# Side-chain replacements in a minibinder against a DUF6471 protein

The binder covers a largely helical surface on a DUF6471 domain-containing protein from Alphaproteobacteria, where hydrophobic side chains lie alongside charged ones.

Target sequence: MVERTDWEEKAKGIIRGEMARRGVTYAQLVERLREIGVEENERNLRNKVSRGKFTAGFLLQILSALKIATLSVD

Starting binder, 75 residues: SETEAEKILKEYFEILRDFIRKNGGKNAKLDEKLLEEAYKEAYEELRKEGIKEVSEESAAILLFILLYGKLKENS

A model of the two together, with the target as the first chain:
């Protein structure tokens, strides 16, 4: 097993930094995720970001919720 | 031959590419070209560092970091 803790810390820093720059709280991020059809609660979201435990689609959902990337519906 | 880390990275890239194809559109800033460029850089990073195994989460994180960098360059 290879640990990539420096990658986890960098990703966490990116997400937290973008939240700070945009004035987005975790509660607001939960609401934005709900708007794109993603069910999440604030505690789980905090834990995922804090621990750097991301899954296949979750990172794309975060990019969309923070408006770093724009996904459109056909 | 392809390492286990490279196989996992490719699998995750394909999942994200399919997601973009299914959910992307004319107004999306995230497109397949940027994802492919990020994938190529991630692949080279694994080879440069000699990394033979990664978790799915680590591969996703590496792709995220590189994709974020490209999105910043375009903004």
């Amino acid at each position: 097993m290879v640990e990539r803790t420096d990658w986890e810390e960098k990703a966490k820093g990116i997400i937290r930094g973008e939240m700070a720059r945009r004035g987005v709280t975790y509660a607001q991020l939960v609401e934005r995720l709900r708007e794109i059809g993603v069910e999440e609660n604030e505690r789980n979201l905090r834990n995922k970001v804090s621990r750097g435990k991301f899954t296949a689609g979750f990172l794309l959902q975060i990019l969309s919720a923070l408006k770093i990337a724009t996904l459109s519906v056909d | 031959s392809e390492t286990e880390a490279e196989k996992i990275l490719k699998e995750y890239f394909e999942i994200l590419r399919d997601f973009i194809r299914k959910n992307g559109g004319k107004n999306a800033k995230l497109d397949e070209k940027l994802l492919e460029e990020a994938y190529k850089e991630a692949y080279e990073e694994l080879r440069k560092e000699g990394i033979k195994e990664v978790s799915e989460e680590s591969a996703a994180i590496l792709l995220f970091i590189l994709l974020y960098g490209k999105l910043k360059e375009n903004s």

One stretch of this target surface includes Trp7, Glu8, Ile14 and Glu18, and another includes Phe54, Ala56, Leu60 and Leu63, followed by a loop. All structures and effects on binding come from computation, not measurement. Each mutant carries one replacement in the binder and is compared with the best design so far.

## Tryptophan in place of Leu62

Q: What does a larger side chain do at this position in helix 3?

A: Computed binding goes down sharply. Leu62 rests against target Trp7, whereas the mutant cannot be placed reliably on the target. The fit may depend on leucine's particular shape, and the starting design is kept.

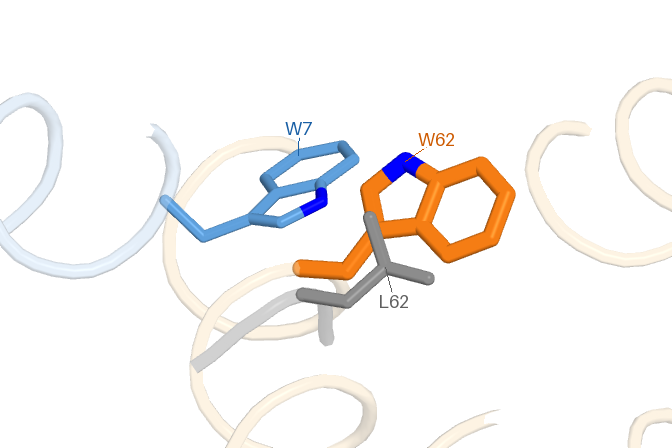
Tryptophan in place of binder Leu62 beside target Trp7, with the old side chain gray, the new one orange and the target blue. These views use one predicted model apiece and draw its polar contacts as dashes; the text follows the consensus of the predictions, so the two can differ.

## Isoleucine in place of Glu57

Q: How does trading this helix 3 charge for a hydrophobic group fare?

A: Predicted affinity is much lower. Glu57 only grazes target Phe54, yet with isoleucine the binding arrangement becomes uncertain. That faint contact does not explain the loss.

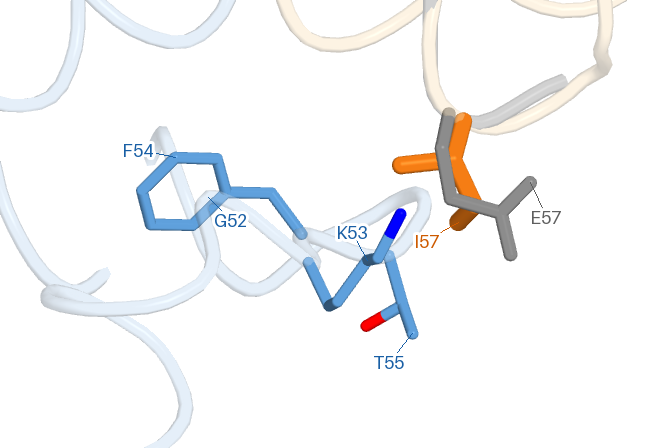
Isoleucine in place of binder Glu57, overlaid on the earlier pose, with target Gly52, Lys53, Phe54 and Thr55.

## Valine in place of Leu62

Q: What happens when this helix 3 side chain is shortened?

A: The mutant underperforms badly in silico and yields no dependable complex. Valine may fall short of target Trp7, which leucine reaches. With both a larger and a smaller residue losing, hydrophobicity alone seems insufficient.

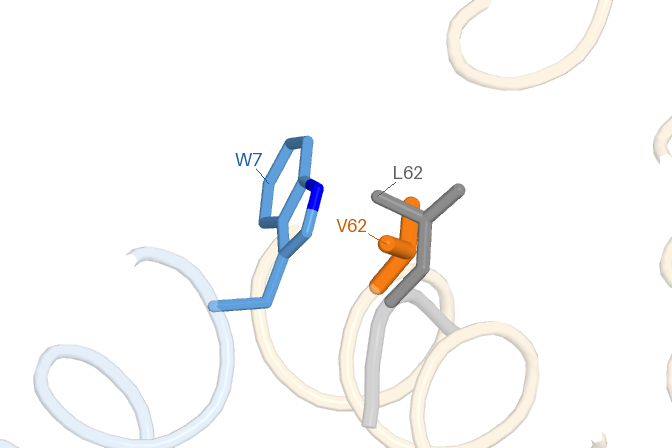
Valine in place of binder Leu62, beside target Trp7.

## Alanine in place of Ser58

Q: What follows from removing this hydroxyl in helix 3?

A: Computed binding falls steeply. Ser58 sits against target Arg4 and Trp7, while the mutant's placement is unresolved. The hydroxyl may matter, although it shows no hydrogen bond to the target in the starting design.

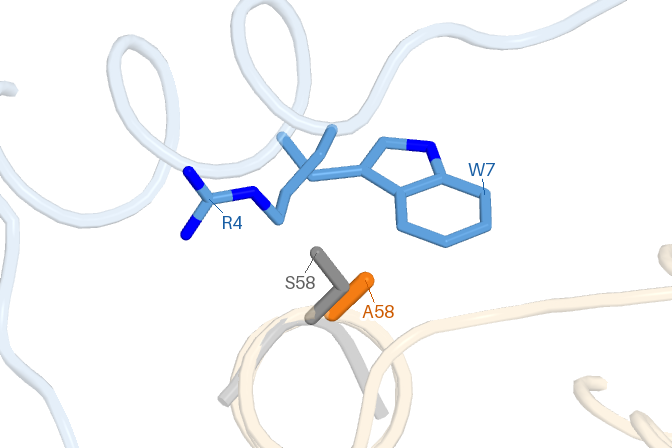
Alanine in place of binder Ser58, with target Arg4 and Trp7.

## Tryptophan in place of Leu30

Q: How does an aromatic ring perform in this binder loop?

A: Predicted affinity is lower. Leu30 nestles against target Leu60 and Ala69, and tryptophan may be too bulky for that space, though its own contacts cannot be assigned reliably.

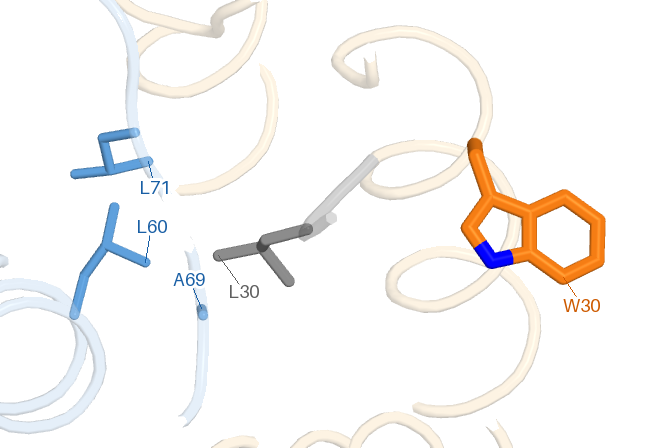
Tryptophan in place of binder Leu30, overlaid on the earlier pose, with target Leu60, Ala69 and Leu71.

## Serine in place of Gly24

Q: What does a small polar side chain do at this loop position?

A: Computed binding is essentially unchanged. Glycine brushes target Ser72, and serine brushes target Leu71 as well. Binder Phe19 gains contact with target Gln61, but the replacement is not kept.

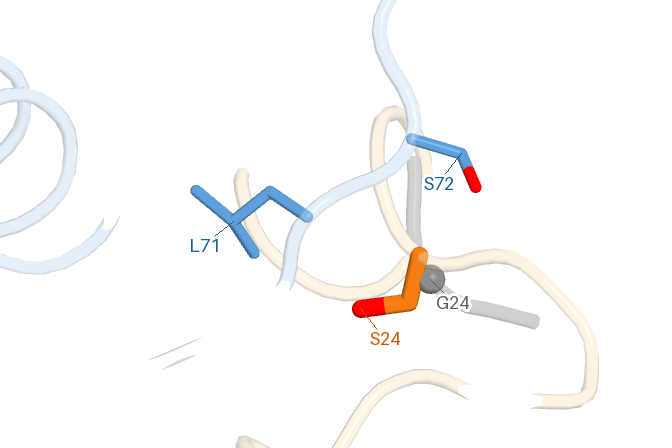
Serine in place of binder Gly24, near target Leu71 and Ser72.

## Proline in place of Leu62

Q: How does the design respond to proline in helix 3?

A: It underperforms by a wide margin in silico, with no trustworthy bound structure. Like the other replacements here, proline probably sacrifices leucine's fit against target Trp7. Lacking a backbone amide hydrogen, it may also disrupt the helix.

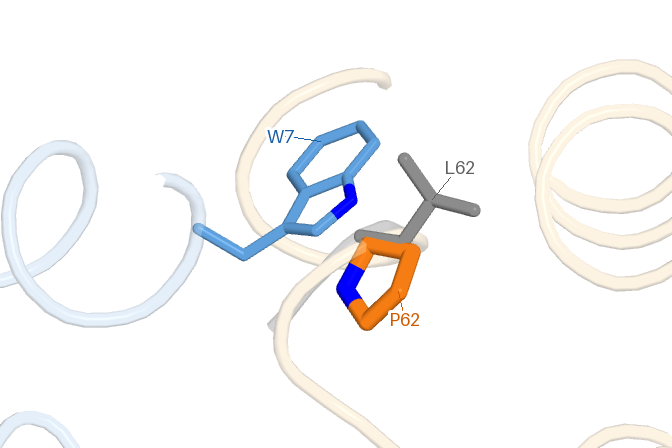
Proline in place of binder Leu62, beside target Trp7.

## Methionine in place of Leu67

Q: What comes of an unbranched hydrophobic residue at this helix 3 position?

A: Predicted affinity is far lower. Leu67 makes only glancing contact with target Leu63, and where the mutant sits is unclear. The contacts offer no explanation for so large an effect.

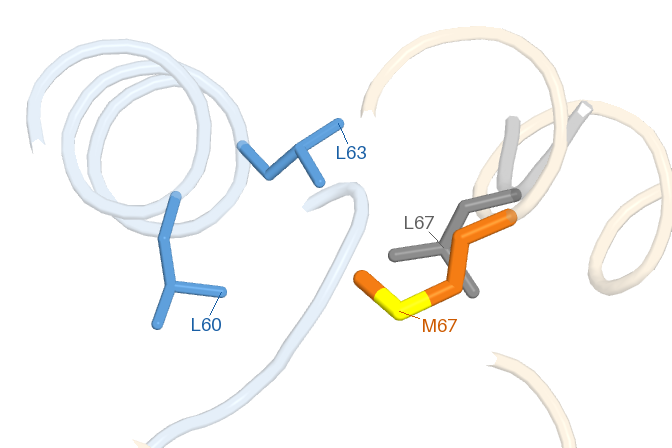
Methionine in place of binder Leu67, overlaid on the earlier pose, with target Leu60 and Leu63.

## Tyrosine in place of Ile65

Q: How does a phenol ring compare with isoleucine here in helix 3?

A: Computed binding drops greatly. Ile65 lies against target Trp7 and Lys10, whereas the mutant has no convincing placement. The longer ring may crowd those neighbors. The starting design remains the best so far.

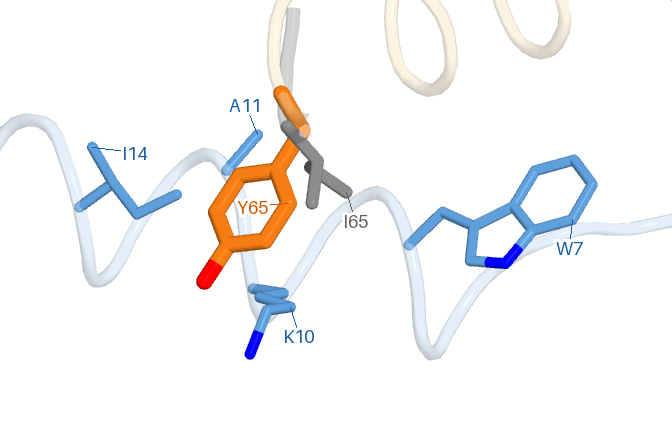
Tyrosine in place of binder Ile65, overlaid on the earlier pose, with target Trp7, Lys10, Ala11 and Ile14.

## Methionine in place of Leu16

Q: What does a longer, more flexible side chain do in helix 1?

A: Computed binding goes up, and the replacement is carried forward. Leucine contacts target Ala56, while methionine also reaches target Leu60, plausibly covering this hydrophobic patch better.

Elsewhere, binder Phe19, Asn27 and Ala60 gain contacts with target Gln61, Thr70 and Ala56, respectively. Binder Leu30 loses target Leu60, and binder Phe64 loses target Ile15.

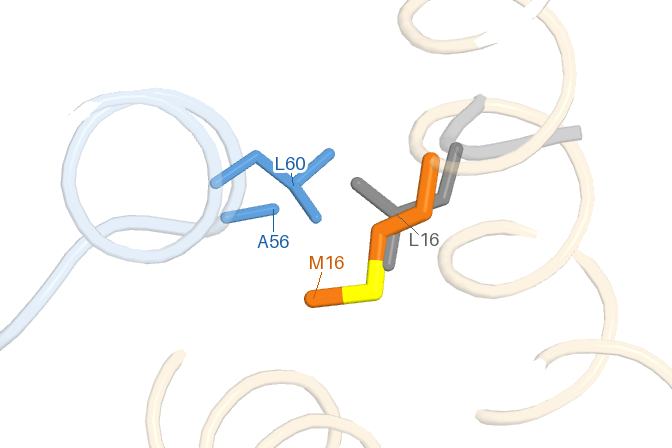
Methionine in place of binder Leu16, with target Ala56 and Leu60.

## Tyrosine in place of Leu66

Q: With Met16 in the binder, how does this helix 3 replacement fare?

A: Predicted affinity is much lower. Leu66 has no persistent contact with the target, yet tyrosine leaves the complex poorly defined. The cause might lie in the binder's own packing, since interface contacts do not account for it.

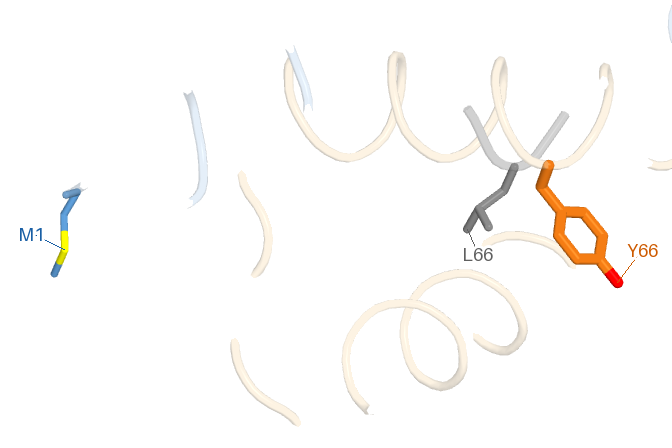
Tyrosine in place of binder Leu66, with target Met1.

## Isoleucine in place of Tyr68

Q: What happens when this helix 3 aromatic becomes aliphatic?

A: The mutant heavily underperforms in silico and cannot be positioned with confidence. Binder Tyr68 presses against target Ile14, Glu18 and Ile68 and hydrogen-bonds to that glutamate. Isoleucine has neither the ring nor the hydroxyl, and either loss could matter.

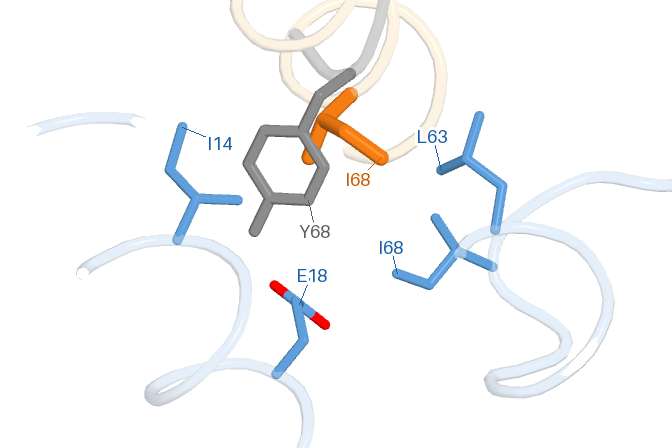
Isoleucine in place of binder Tyr68, with target Ile14, Glu18, Leu63 and Ile68.

## Alanine in place of Ile61

Q: What is the effect of trimming this helix 3 side chain to a methyl group?

A: Predicted affinity is higher, so Ala61 joins Met16 in the best design so far. Isoleucine contacts target Trp7, Glu8 and Phe54, and alanine keeps the first two. Binder Ser58 now hydrogen-bonds to target Glu8, including through backbone, suggesting that less bulk lets these polar groups meet. Binder Leu30 also gains contact with target Ala69, while binder Asn27 loses target Thr70.

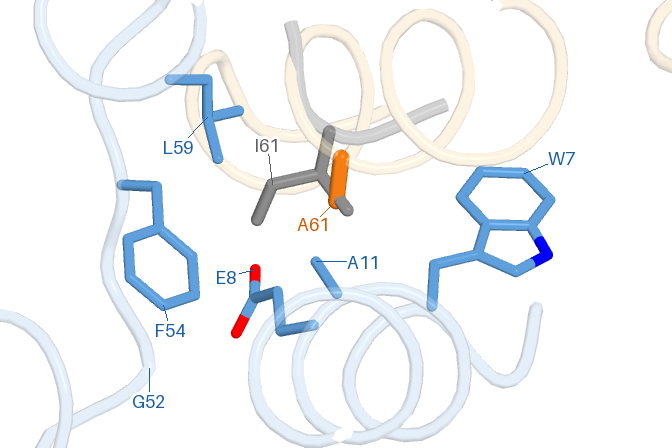
Alanine in place of binder Ile61, with target residues including Trp7, Glu8 and Phe54.

## Glutamate in place of Phe19

Q: How does a negative charge perform at this helix 1 position?

A: Computed binding goes down, so Phe19 stays. Its ring meets target Leu60 and Gln61, whereas glutamate retains only the leucine contact. A carboxylate is probably a poor partner for that nonpolar side chain.

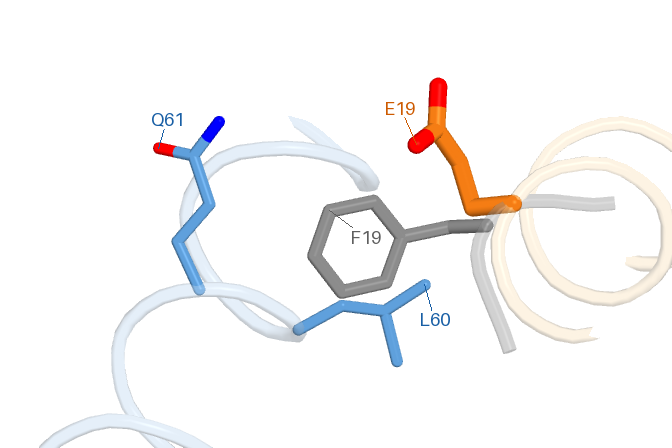
Glutamate in place of binder Phe19, with target Leu60 and Gln61.

## Glutamine in place of Tyr12

Q: What comes of exchanging this helix 1 ring for an amide?

A: The mutant strongly outperforms the best design so far in silico, and Gln12 is kept. Tyrosine leans on target Ala56, which glutamine only skims. Binder Ser58 loses its packing against target Arg4 and Trp7, and binder Leu71 loses target Ile68. Relief of crowding is possible, but these lost contacts do not explain the gain.

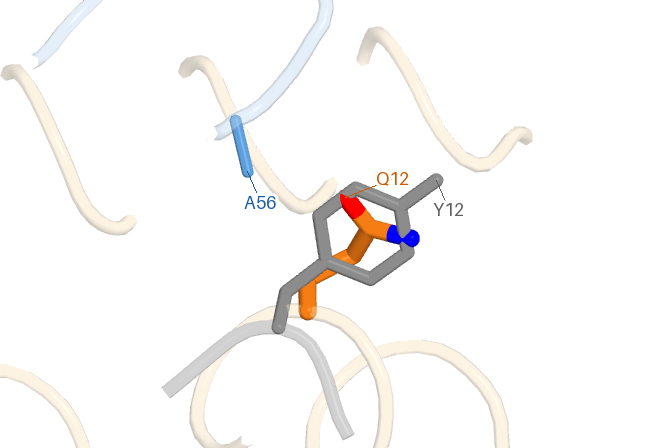
Glutamine in place of binder Tyr12, near target Ala56.

## Arginine in place of Lys72

Q: In the binder now carrying Gln12, what does a different positive group do in helix 3?

A: Predicted affinity is about the same, and lysine stays. Both residues form a salt bridge with target Glu18, which may make them interchangeable. Arginine avoids lysine's close approach to the like-charged target Arg21, and binder Leu71 regains target Ile68, without clear benefit.

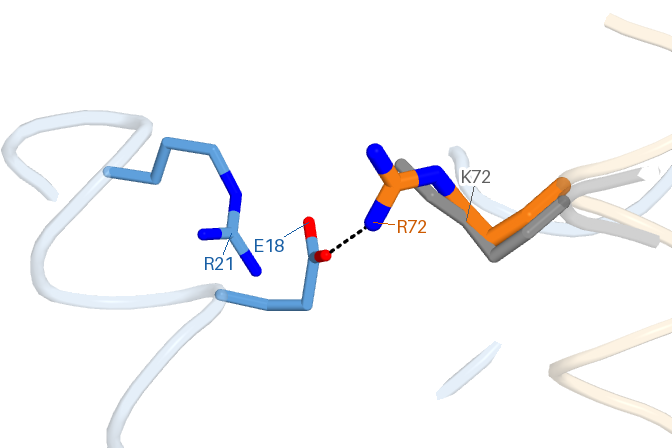
Arginine in place of binder Lys72, with target Glu18 and Arg21.

## Alanine in place of Lys26

Q: What happens when this loop position loses its charge?

A: Computed binding holds roughly steady, consistent with neither residue keeping a lasting contact with the target. Binder Leu71 picks up target Ile68 here too, but the replacement is not carried forward.

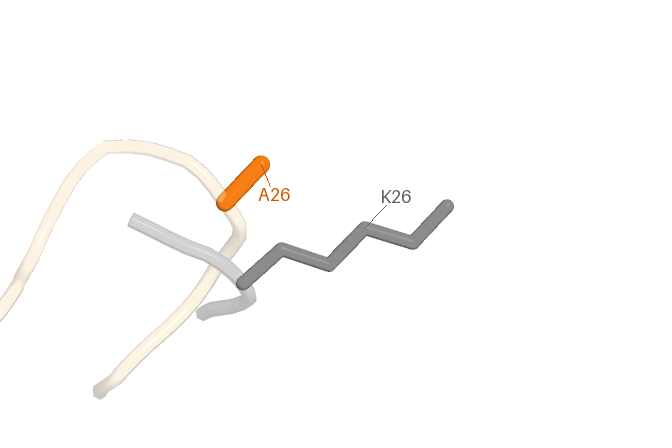
Alanine in place of binder Lys26, with the old binder overlaid on the new pose and no target residue near enough to draw.

## Phenylalanine in place of Gly24

Q: How does a large ring fare at this loop position?

A: The mutant performs about equally in silico, and glycine stays. Where glycine just reaches target Leu71, phenylalanine settles against target Leu60, Ser64 and Leu71. As with serine, extra contact here brings no evident advantage.

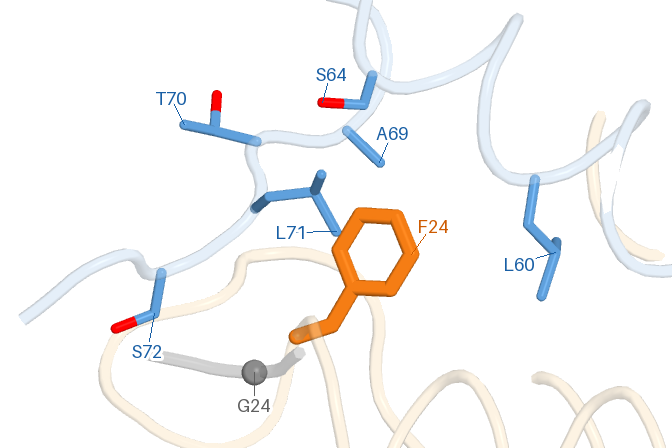
Phenylalanine in place of binder Gly24, with target residues including Leu60, Ser64 and Leu71.

## Histidine in place of Phe19

Q: What does a smaller, more polar ring do in helix 1?

A: Predicted affinity hardly moves, and Phe19 is retained. Histidine preserves the contacts with target Leu60 and Gln61. Set beside the glutamate result, this suggests that a ring spanning both matters more than strong hydrophobicity.

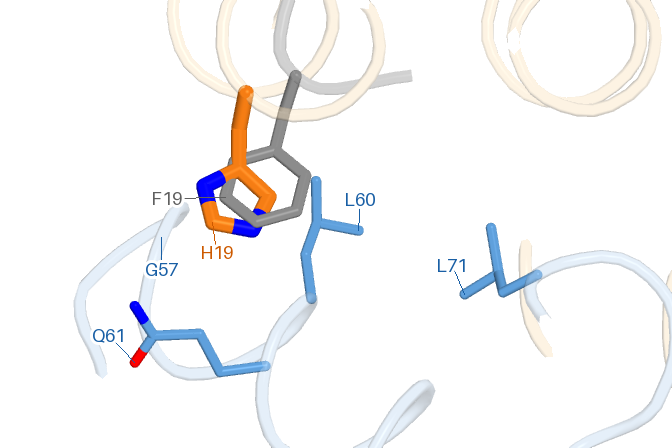
Histidine in place of binder Phe19, with target Gly57, Leu60, Gln61 and Leu71.

## The resulting design

The best design overall has glutamine in place of Tyr12, methionine in place of Leu16 and alanine in place of Ile61. Its predicted affinity is far higher than that of the starting design, and its interface is modelled with confidence.

Final sequence: SETEAEKILKEQFEIMRDFIRKNGGKNAKLDEKLLEEAYKEAYEELRKEGIKEVSEESAAALLFILLYGKLKENS

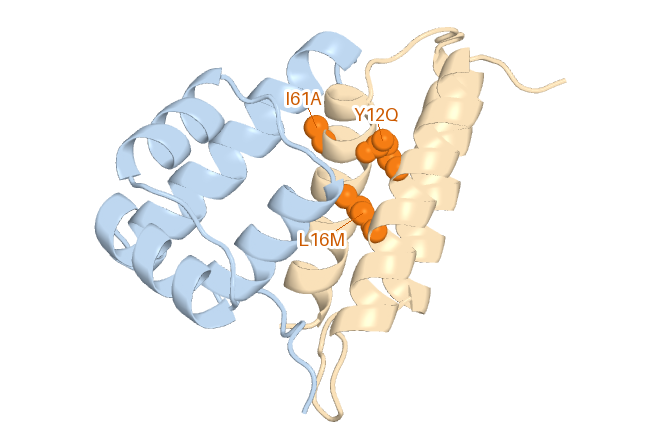
The final complex, with the target pale blue, the binder pale orange and the side chains that differ from the start as orange spheres.

## What this target wants from a binder

The predictions favor a helix with closely fitted hydrophobic side chains: binder Leu62 and Ile65 against target Trp7, and binder Tyr68 against target Ile14, with a hydrogen bond to target Glu18. Binder Phe64, never varied, bridges target Ala11, Ile14, Ile15, Leu59 and Leu63. Near target Glu8, they favor a small alanine at binder position 61 and a hydrogen-bonding serine at 58. Either lysine or arginine at 72 pairs with target Glu18.

On binder helix 1, they favor glutamine over tyrosine at 12, methionine at 16 to span target Ala56 and Leu60, and a ring at 19. Binder loop positions 24 and 26 tolerate the replacements tried.

In the binder, the predictions argue against tryptophan at 30, tyrosine at 65, glutamate at 19 and every tested departure from Ser58, Leu62 or Tyr68. They also favor keeping Glu57, Leu66 and Leu67, where replacements sharply lower computed binding even though those residues had little or no target contact when replaced.